The target was a bacterial stress-response A/B barrel domain-containing protein. Its binding site combined a helical stretch, running roughly from aspartate 78 to arginine 97, with the edge of a neighboring sheet. Every structure and outcome here was computed, with effects on binding predicted from modelled interfaces rather than measured.

Target sequence: MVRIKLILPAPKEIPMIKHIVMFKLKDKNKENIEKVVEALKTLEGNIDVLRSTEIGVNFTESERSYDIVLITEFDNRDALNVYGPHPKHVPVVETVRSLCSVSVVVDYET

The starting design was an 89-residue minibinder: GAARRFGDSSDASLRQVVAVARVLARYPSPLRDRFLPALMSASEDEVSRVIGDYVDSLRREYGLSAAEADRLRRDLREYRLFWKENRGV

Folding the sequences together gives this model.
Amino acid sequence: MVRIKLILPAPKEIPMIKHIVMFKLKDKNKENIEKVVEALKTLEGNIDVLRSTEIGVNFTESERSYDIVLITEFDNRDALNVYGPHPKHVPVVETVRSLCSVSVVVDYET
Amino acid sequence: GAARRFGDSSDASLRQVVAVARVLARYPSPLRDRFLPALMSASEDEVSRVIGDYVDSLRREYGLSAAEADRLRRDLREYRLFWKENRGV
């Protein structure tokens, strides 16, 4: 059941921007999955505008499946623009580019 | 959008991005945190001014040489371009 009559009149403390990224590994194995996950974990606590992170590892196998998902939340589009080029994001990008072949992204407002 | 294939960018581009990131990491978060969203949201007509204001602030506060400032102005244009094209992380 969907509850749509939520608290709309007052400002919410809930982040307004979701940035969701899904990755495929070049060589999918437990070690490489763990390396990507550990790199993604370094984002939390190191970039002040990053309100939350969630990292998931896919457990189903199909041609349409990706291997790892990163779900991040930000207060607004300016915060997402701080995150993207943030110098502490760059080492994570290095690791992801070395281990992953492709990613896809969805950015949306909540 | 098609899925972004990694490995299509040159090692030189990523190496340059890493070098710029190290420069940005040297400076206090509030200055960088105001600059980065302005850099990313700037229109093509605004980008030179946004970069110039930031680099001029670094010169005043941290003593960048004129040569360092000139290099950083060029490198920040490429840094912006990289991140506009590489949103999938």

Its helices lay across the target's P85, P87 and V90, while its N-terminal loop made backbone hydrogen bonds to the target's S101 and S103. Each mutant was compared with the baseline, meaning the best design up to that point.

The first mutant, F6→W with R32→K, ranked about level with the start. In the binder's N-terminal loop, tryptophan covered much the same patch as phenylalanine, including the target's V96, R97 and C100, and reached F23 in place of V102. Lysine in helix 2 gave up the arginine's contact with the target's P87. Neither swap was kept.

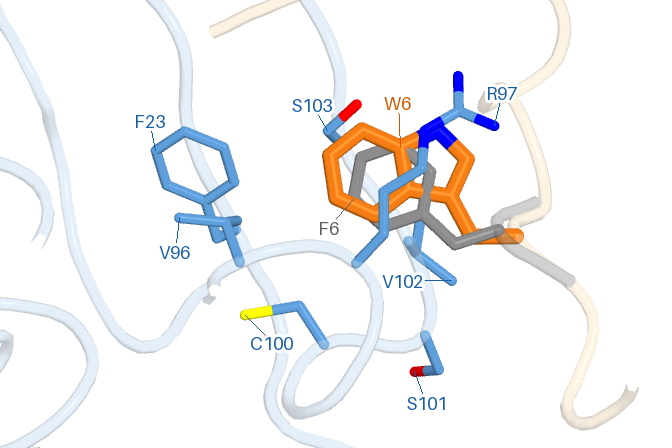
F6→W beside the target's F23, V96, R97 and C100–S103, with the old side chain gray, the new one orange and target residues blue. Dashes in these pictures mark polar contacts in a single prediction; a bond that most other predictions lack is treated as absent in the text.

V18→R with L36→F was predicted to improve binding. In helix 1, valine had rested against the target's V90 and E94, whereas arginine formed a salt bridge with E94. In helix 2, leucine had touched only the target's P85, and phenylalanine spread onto V82 and P87 too. Charge pairing and broader nonpolar cover could each have helped, and both swaps entered the baseline.

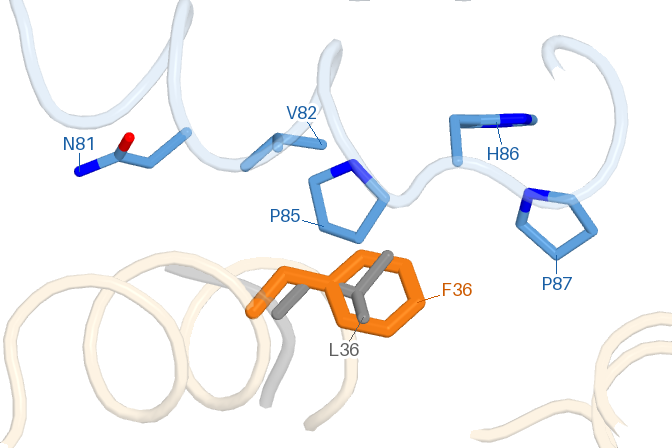
L36→F with the target's V82, P85 and P87.

The next mutant, L14→M with A25→E, ranked higher and became the baseline. Both positions lay in helix 1. Methionine met the target's E94 and R97, just as leucine had. The alanine had no steady contact by then, but glutamate reached the target's P87 and formed a salt bridge with K88. That pairing offered a plausible explanation, although the swaps were not tested apart.

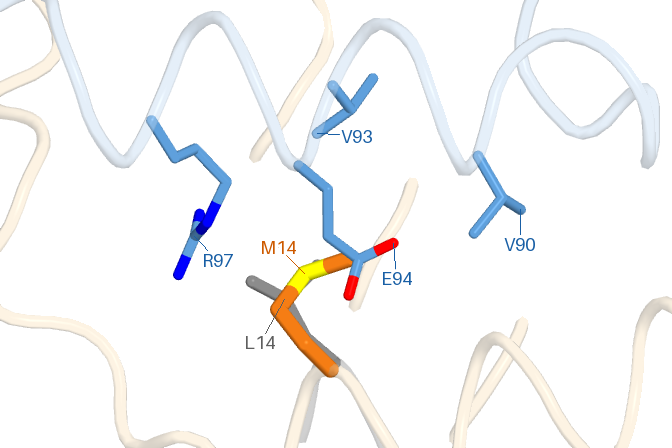
L14→M near the target's V90, V93, E94 and R97.

R4→D with E25→R was less likely to bind, by the model, and was dropped. Aspartate only grazed the target's strand, losing the backbone hydrogen bond to S103. Arginine at 25 still touched the target's P87, but a positive side chain could not pair with K88. The binder's N86 and G88 also lost their hydrogen bonds to the target.

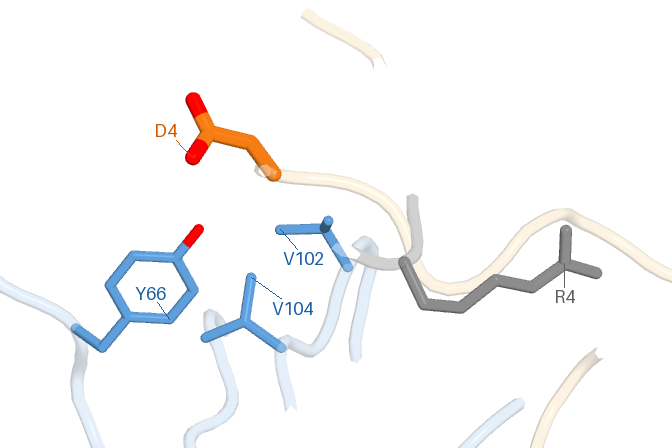
R4→D near the target's Y66, V102 and V104, with the old binder laid onto the new pose.

For R4→Y with Y79→L, the predicted effect was negative. The new tyrosine kept the backbone bond to the target's S103 and added a hydrogen bond to R97. In helix 4, leucine still touched the target's P85 but had no hydroxyl to bond with its backbone, as Y79 had done. The binder's F36 also slipped off V82 and P87. These losses may have outweighed the new bond, and the baseline stood.

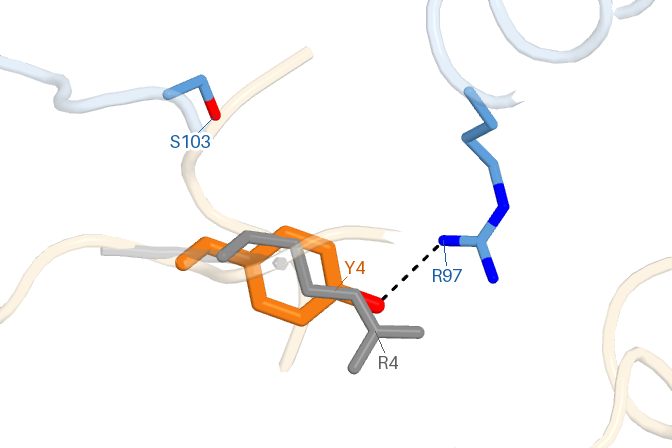
R4→Y with the target's R97 and S103.

Combining L24→R, F36→Y and M40→L was predicted to impair binding severely. Arginine in helix 1 hydrogen-bonded to the target's P85 backbone and lay against P87, which leucine had only brushed. L40, in helix 2, kept methionine's contacts with the target's N81 and P85. Tyrosine at 36, however, held only P85, perhaps because its hydroxyl fitted poorly on this nonpolar patch. The binder's E25 salt bridge and R4 backbone bond also disappeared, and the mutant was discarded.

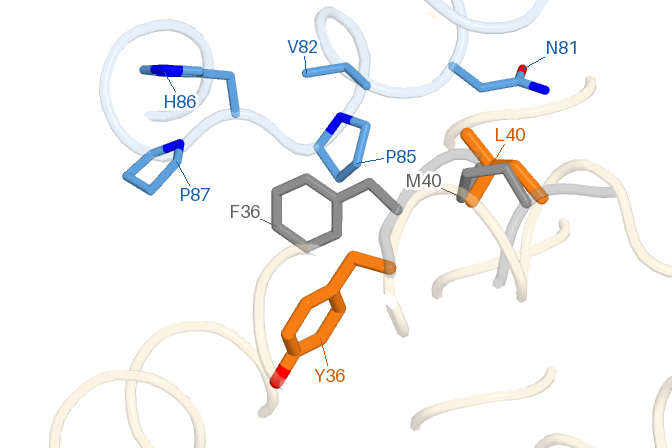
F36→Y and M40→L with the target's N81, V82 and P85–P87.

F6→H with F82→S ranked far lower and was also set aside. Histidine touched the target's V102 and hydrogen-bonded to S103, but abandoned V96, R97, C100 and S101. Serine in helix 4 made no steady contact where phenylalanine had covered the target's V93 and R97. The binder's N86 and G88 lost their hydrogen bonds as well. Replacing both rings with polar groups probably removed too much hydrophobic packing.

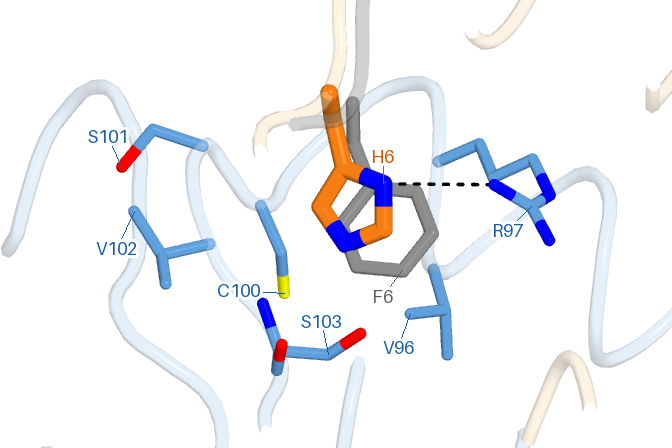
F6→H with the target's V96, R97 and C100–S103.

R18→Y with G88→A was predicted to destabilize the complex substantially, leaving the baseline in place. Tyrosine lay against the target's V90 and E94 but could not replace arginine's salt bridge, and the binder's E25 lost its pairing with K88 too. Alanine in the C-terminal loop preserved the backbone hydrogen bond to the target's S103. The lost charge pairs were a likely cause, though restricting a flexible glycine could also have mattered.

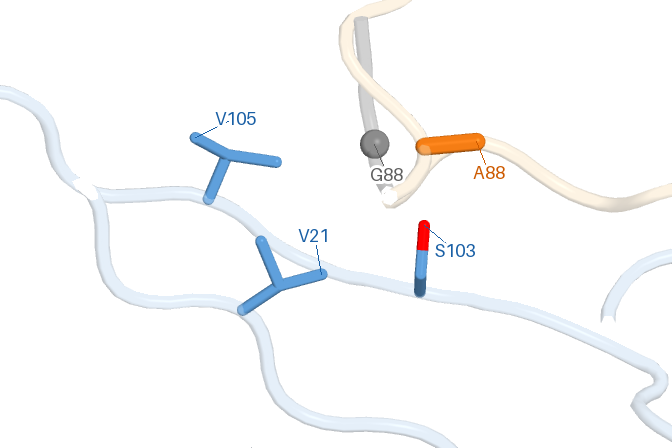
G88→A near the target's V21, S103 and V105.

By the model, F36→Y with Y79→V was much less likely to bind, and it went no further. Tyrosine at 36 again kept the target's P85 while losing V82 and P87. Valine at 79 touched P85 without bonding to its backbone. The binder's W83 shifted from the target's H89 and V90 toward L80, N81 and Y83, and the salt bridge to K88 broke, suggesting a wider disturbance of the fit.

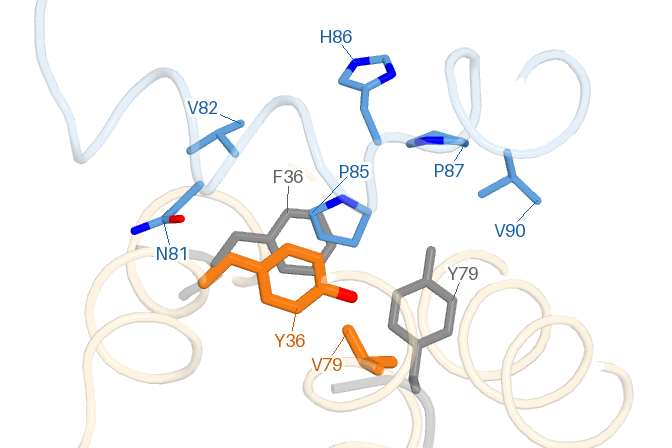
F36→Y and Y79→V with the target's V82, P85, P87 and V90.

A2→S, P37→A and W83→F together ranked higher, and all were carried forward. Near the N-terminus, serine made no steady contact where alanine had skimmed the target's S103. Alanine at 37, in helix 2, kept proline's contact with the target's D78 but not V82. In helix 4, phenylalanine retained the target's G84, P85 and V90 while giving up tryptophan's reach to H89 and V93. The contacts did not explain the gain. Removing a proline may have steadied the helix, or the smaller ring may have fitted more easily.

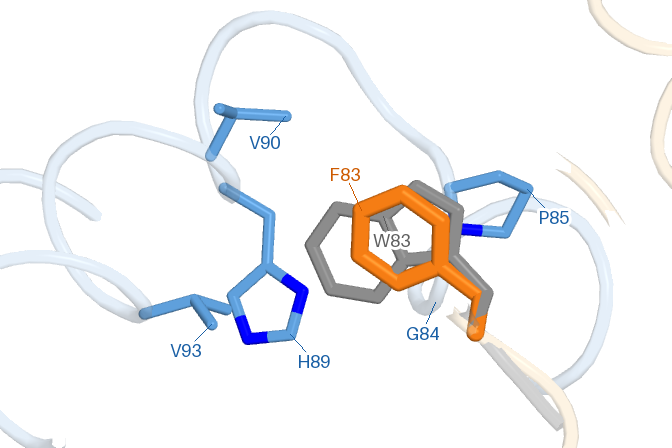
W83→F with the target's G84, P85, H89, V90 and V93.

R4→V, R32→M and R77→L left predicted binding about the same and were not adopted. Valine kept the bond to the target's S103, which used only backbone atoms. Methionine at 32 added the target's H86 to the existing P87 contact. Position 77, in helix 4, had no steady contact with either side chain.

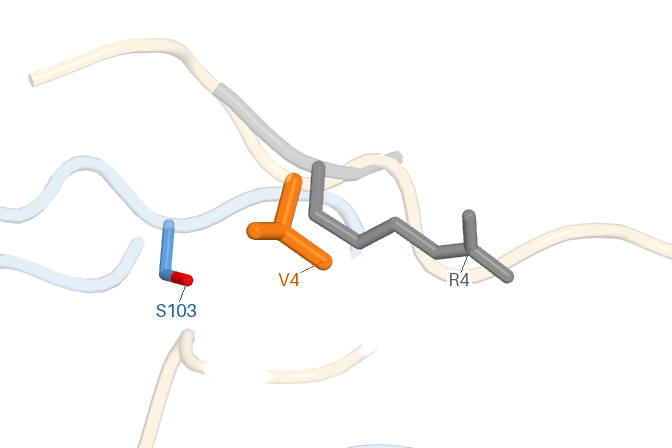
R4→V beside the target's S103.

R4→V and R32→M without the swap at 77 also ranked level with the baseline, which stayed. Both made the same contacts as in the previous mutant. The comparison suggested that R77→L had neither helped nor hidden a benefit.

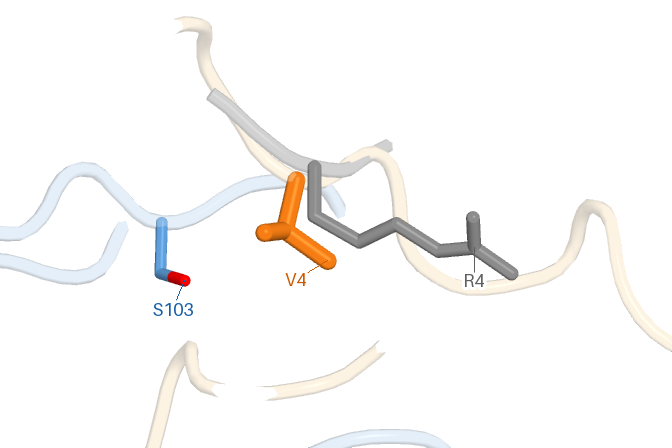
R4→V with the target's S103.

For A3→Y with F6→L, the predicted effect was neutral, and neither was retained. Tyrosine, like alanine, merely skimmed the target's strand. Leucine lost the contact with the target's V96 and the backbone bond to S101, yet still covered R97 and C100 through S103. Position 6 thus appeared to accept a sizeable hydrophobic side chain even without a ring.

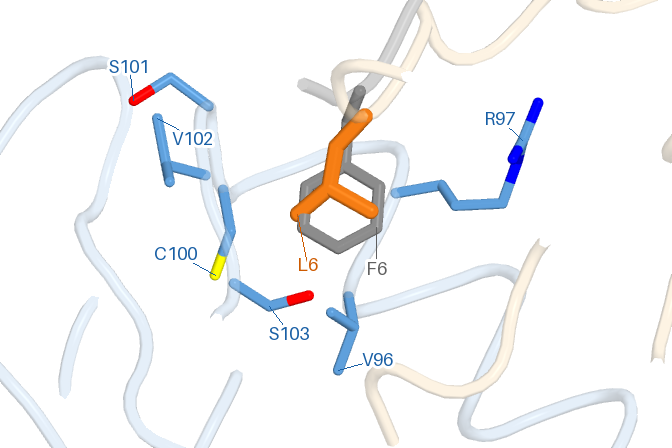
F6→L with the target's V96, R97 and C100–S103.

R4→V with S41→R was about as likely to bind as the baseline, by the model, and did not replace it. Valine again preserved the backbone bond. In helix 2, serine had hardly reached the target's N81, while arginine formed a salt bridge with D78. At the rim of the site, competition from water may have left that pairing worth little.

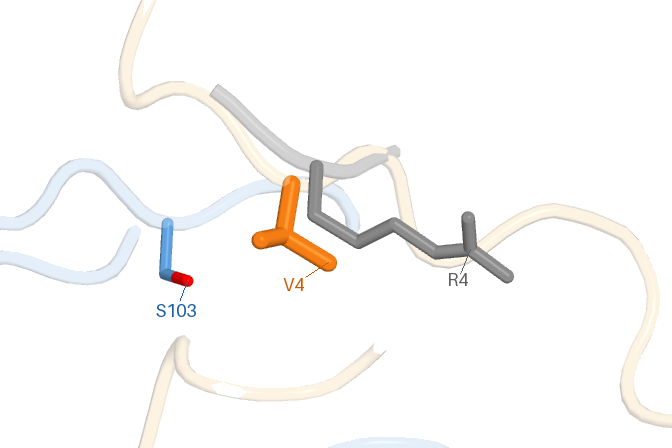
R4→V next to the target's S103.

D11→E with S41→R likewise left the ranking essentially unchanged and was not kept. Neither acidic side chain at loop position 11 made a steady contact. Arginine again paired with the target's D78, so that bridge brought no evident gain with either partner swap.

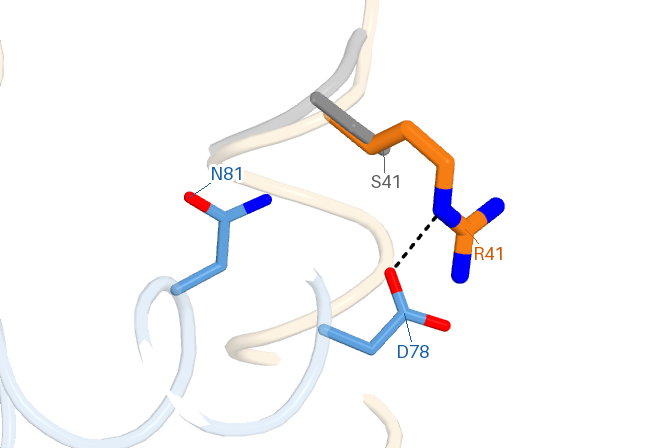
S41→R with the target's D78 and N81.

R4→V with S9→M had no clear effect on the complex's predicted stability, and the baseline remained. Valine held its backbone bond to the target's S103. In the same loop, serine had made no steady contact, whereas methionine lay against the target's R97 and hydrogen-bonded to it through the backbone. The binder's F82 and N86 meanwhile lost their hold on R97, so the changes may have cancelled.

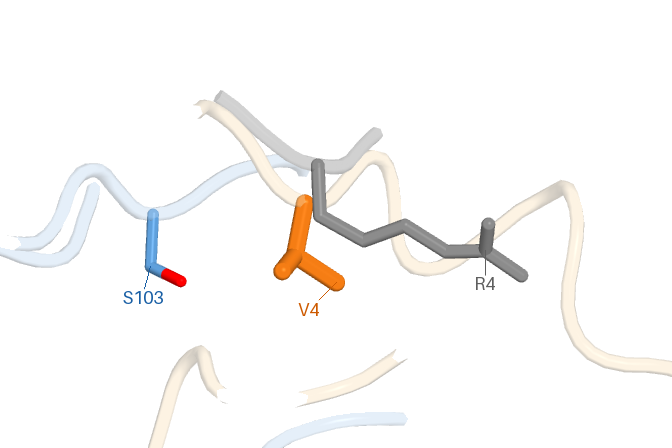
R4→V alongside the target's S103.

The best design overall carried A2→S, L14→M, V18→R, A25→E, L36→F, P37→A and W83→F. It ranked far higher than the start, with a confidently predicted interface.

Final sequence: GSARRFGDSSDASMRQVRAVARVLERYPSPLRDRFFAALMSASEDEVSRVIGDYVDSLRREYGLSAAEADRLRRDLREYRLFFKENRGV

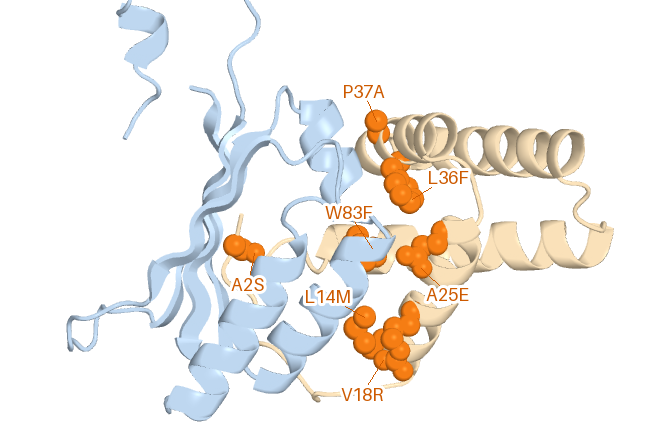
The final complex, with the target pale blue, the binder pale orange and side chains that differ from the start as orange spheres.

For this target, the predictions favored nonpolar cover over its V82, P85, P87 and V90, supplied largely by the binder's F36 and F83, with Y79 hydrogen-bonding to the P85 backbone. Beside that patch, they favored arginine at binder position 18 facing the target's E94, and glutamate at 25 facing K88. Toward the sheet, they favored a large hydrophobic side chain at binder position 6, phenylalanine at 82 over the target's V93 and R97, and backbone bonds from positions 4 and 88 to S103.

Since swaps always came in groups, the warnings applied to combinations. The predictions disfavored mutants that broke the salt bridges to the target's E94 or K88, put tyrosine at binder position 36, replaced Y79 with an aliphatic residue, or made positions 6 and 82 polar. Extra contacts at the rim, such as the bridge to the target's D78, brought no predicted advantage.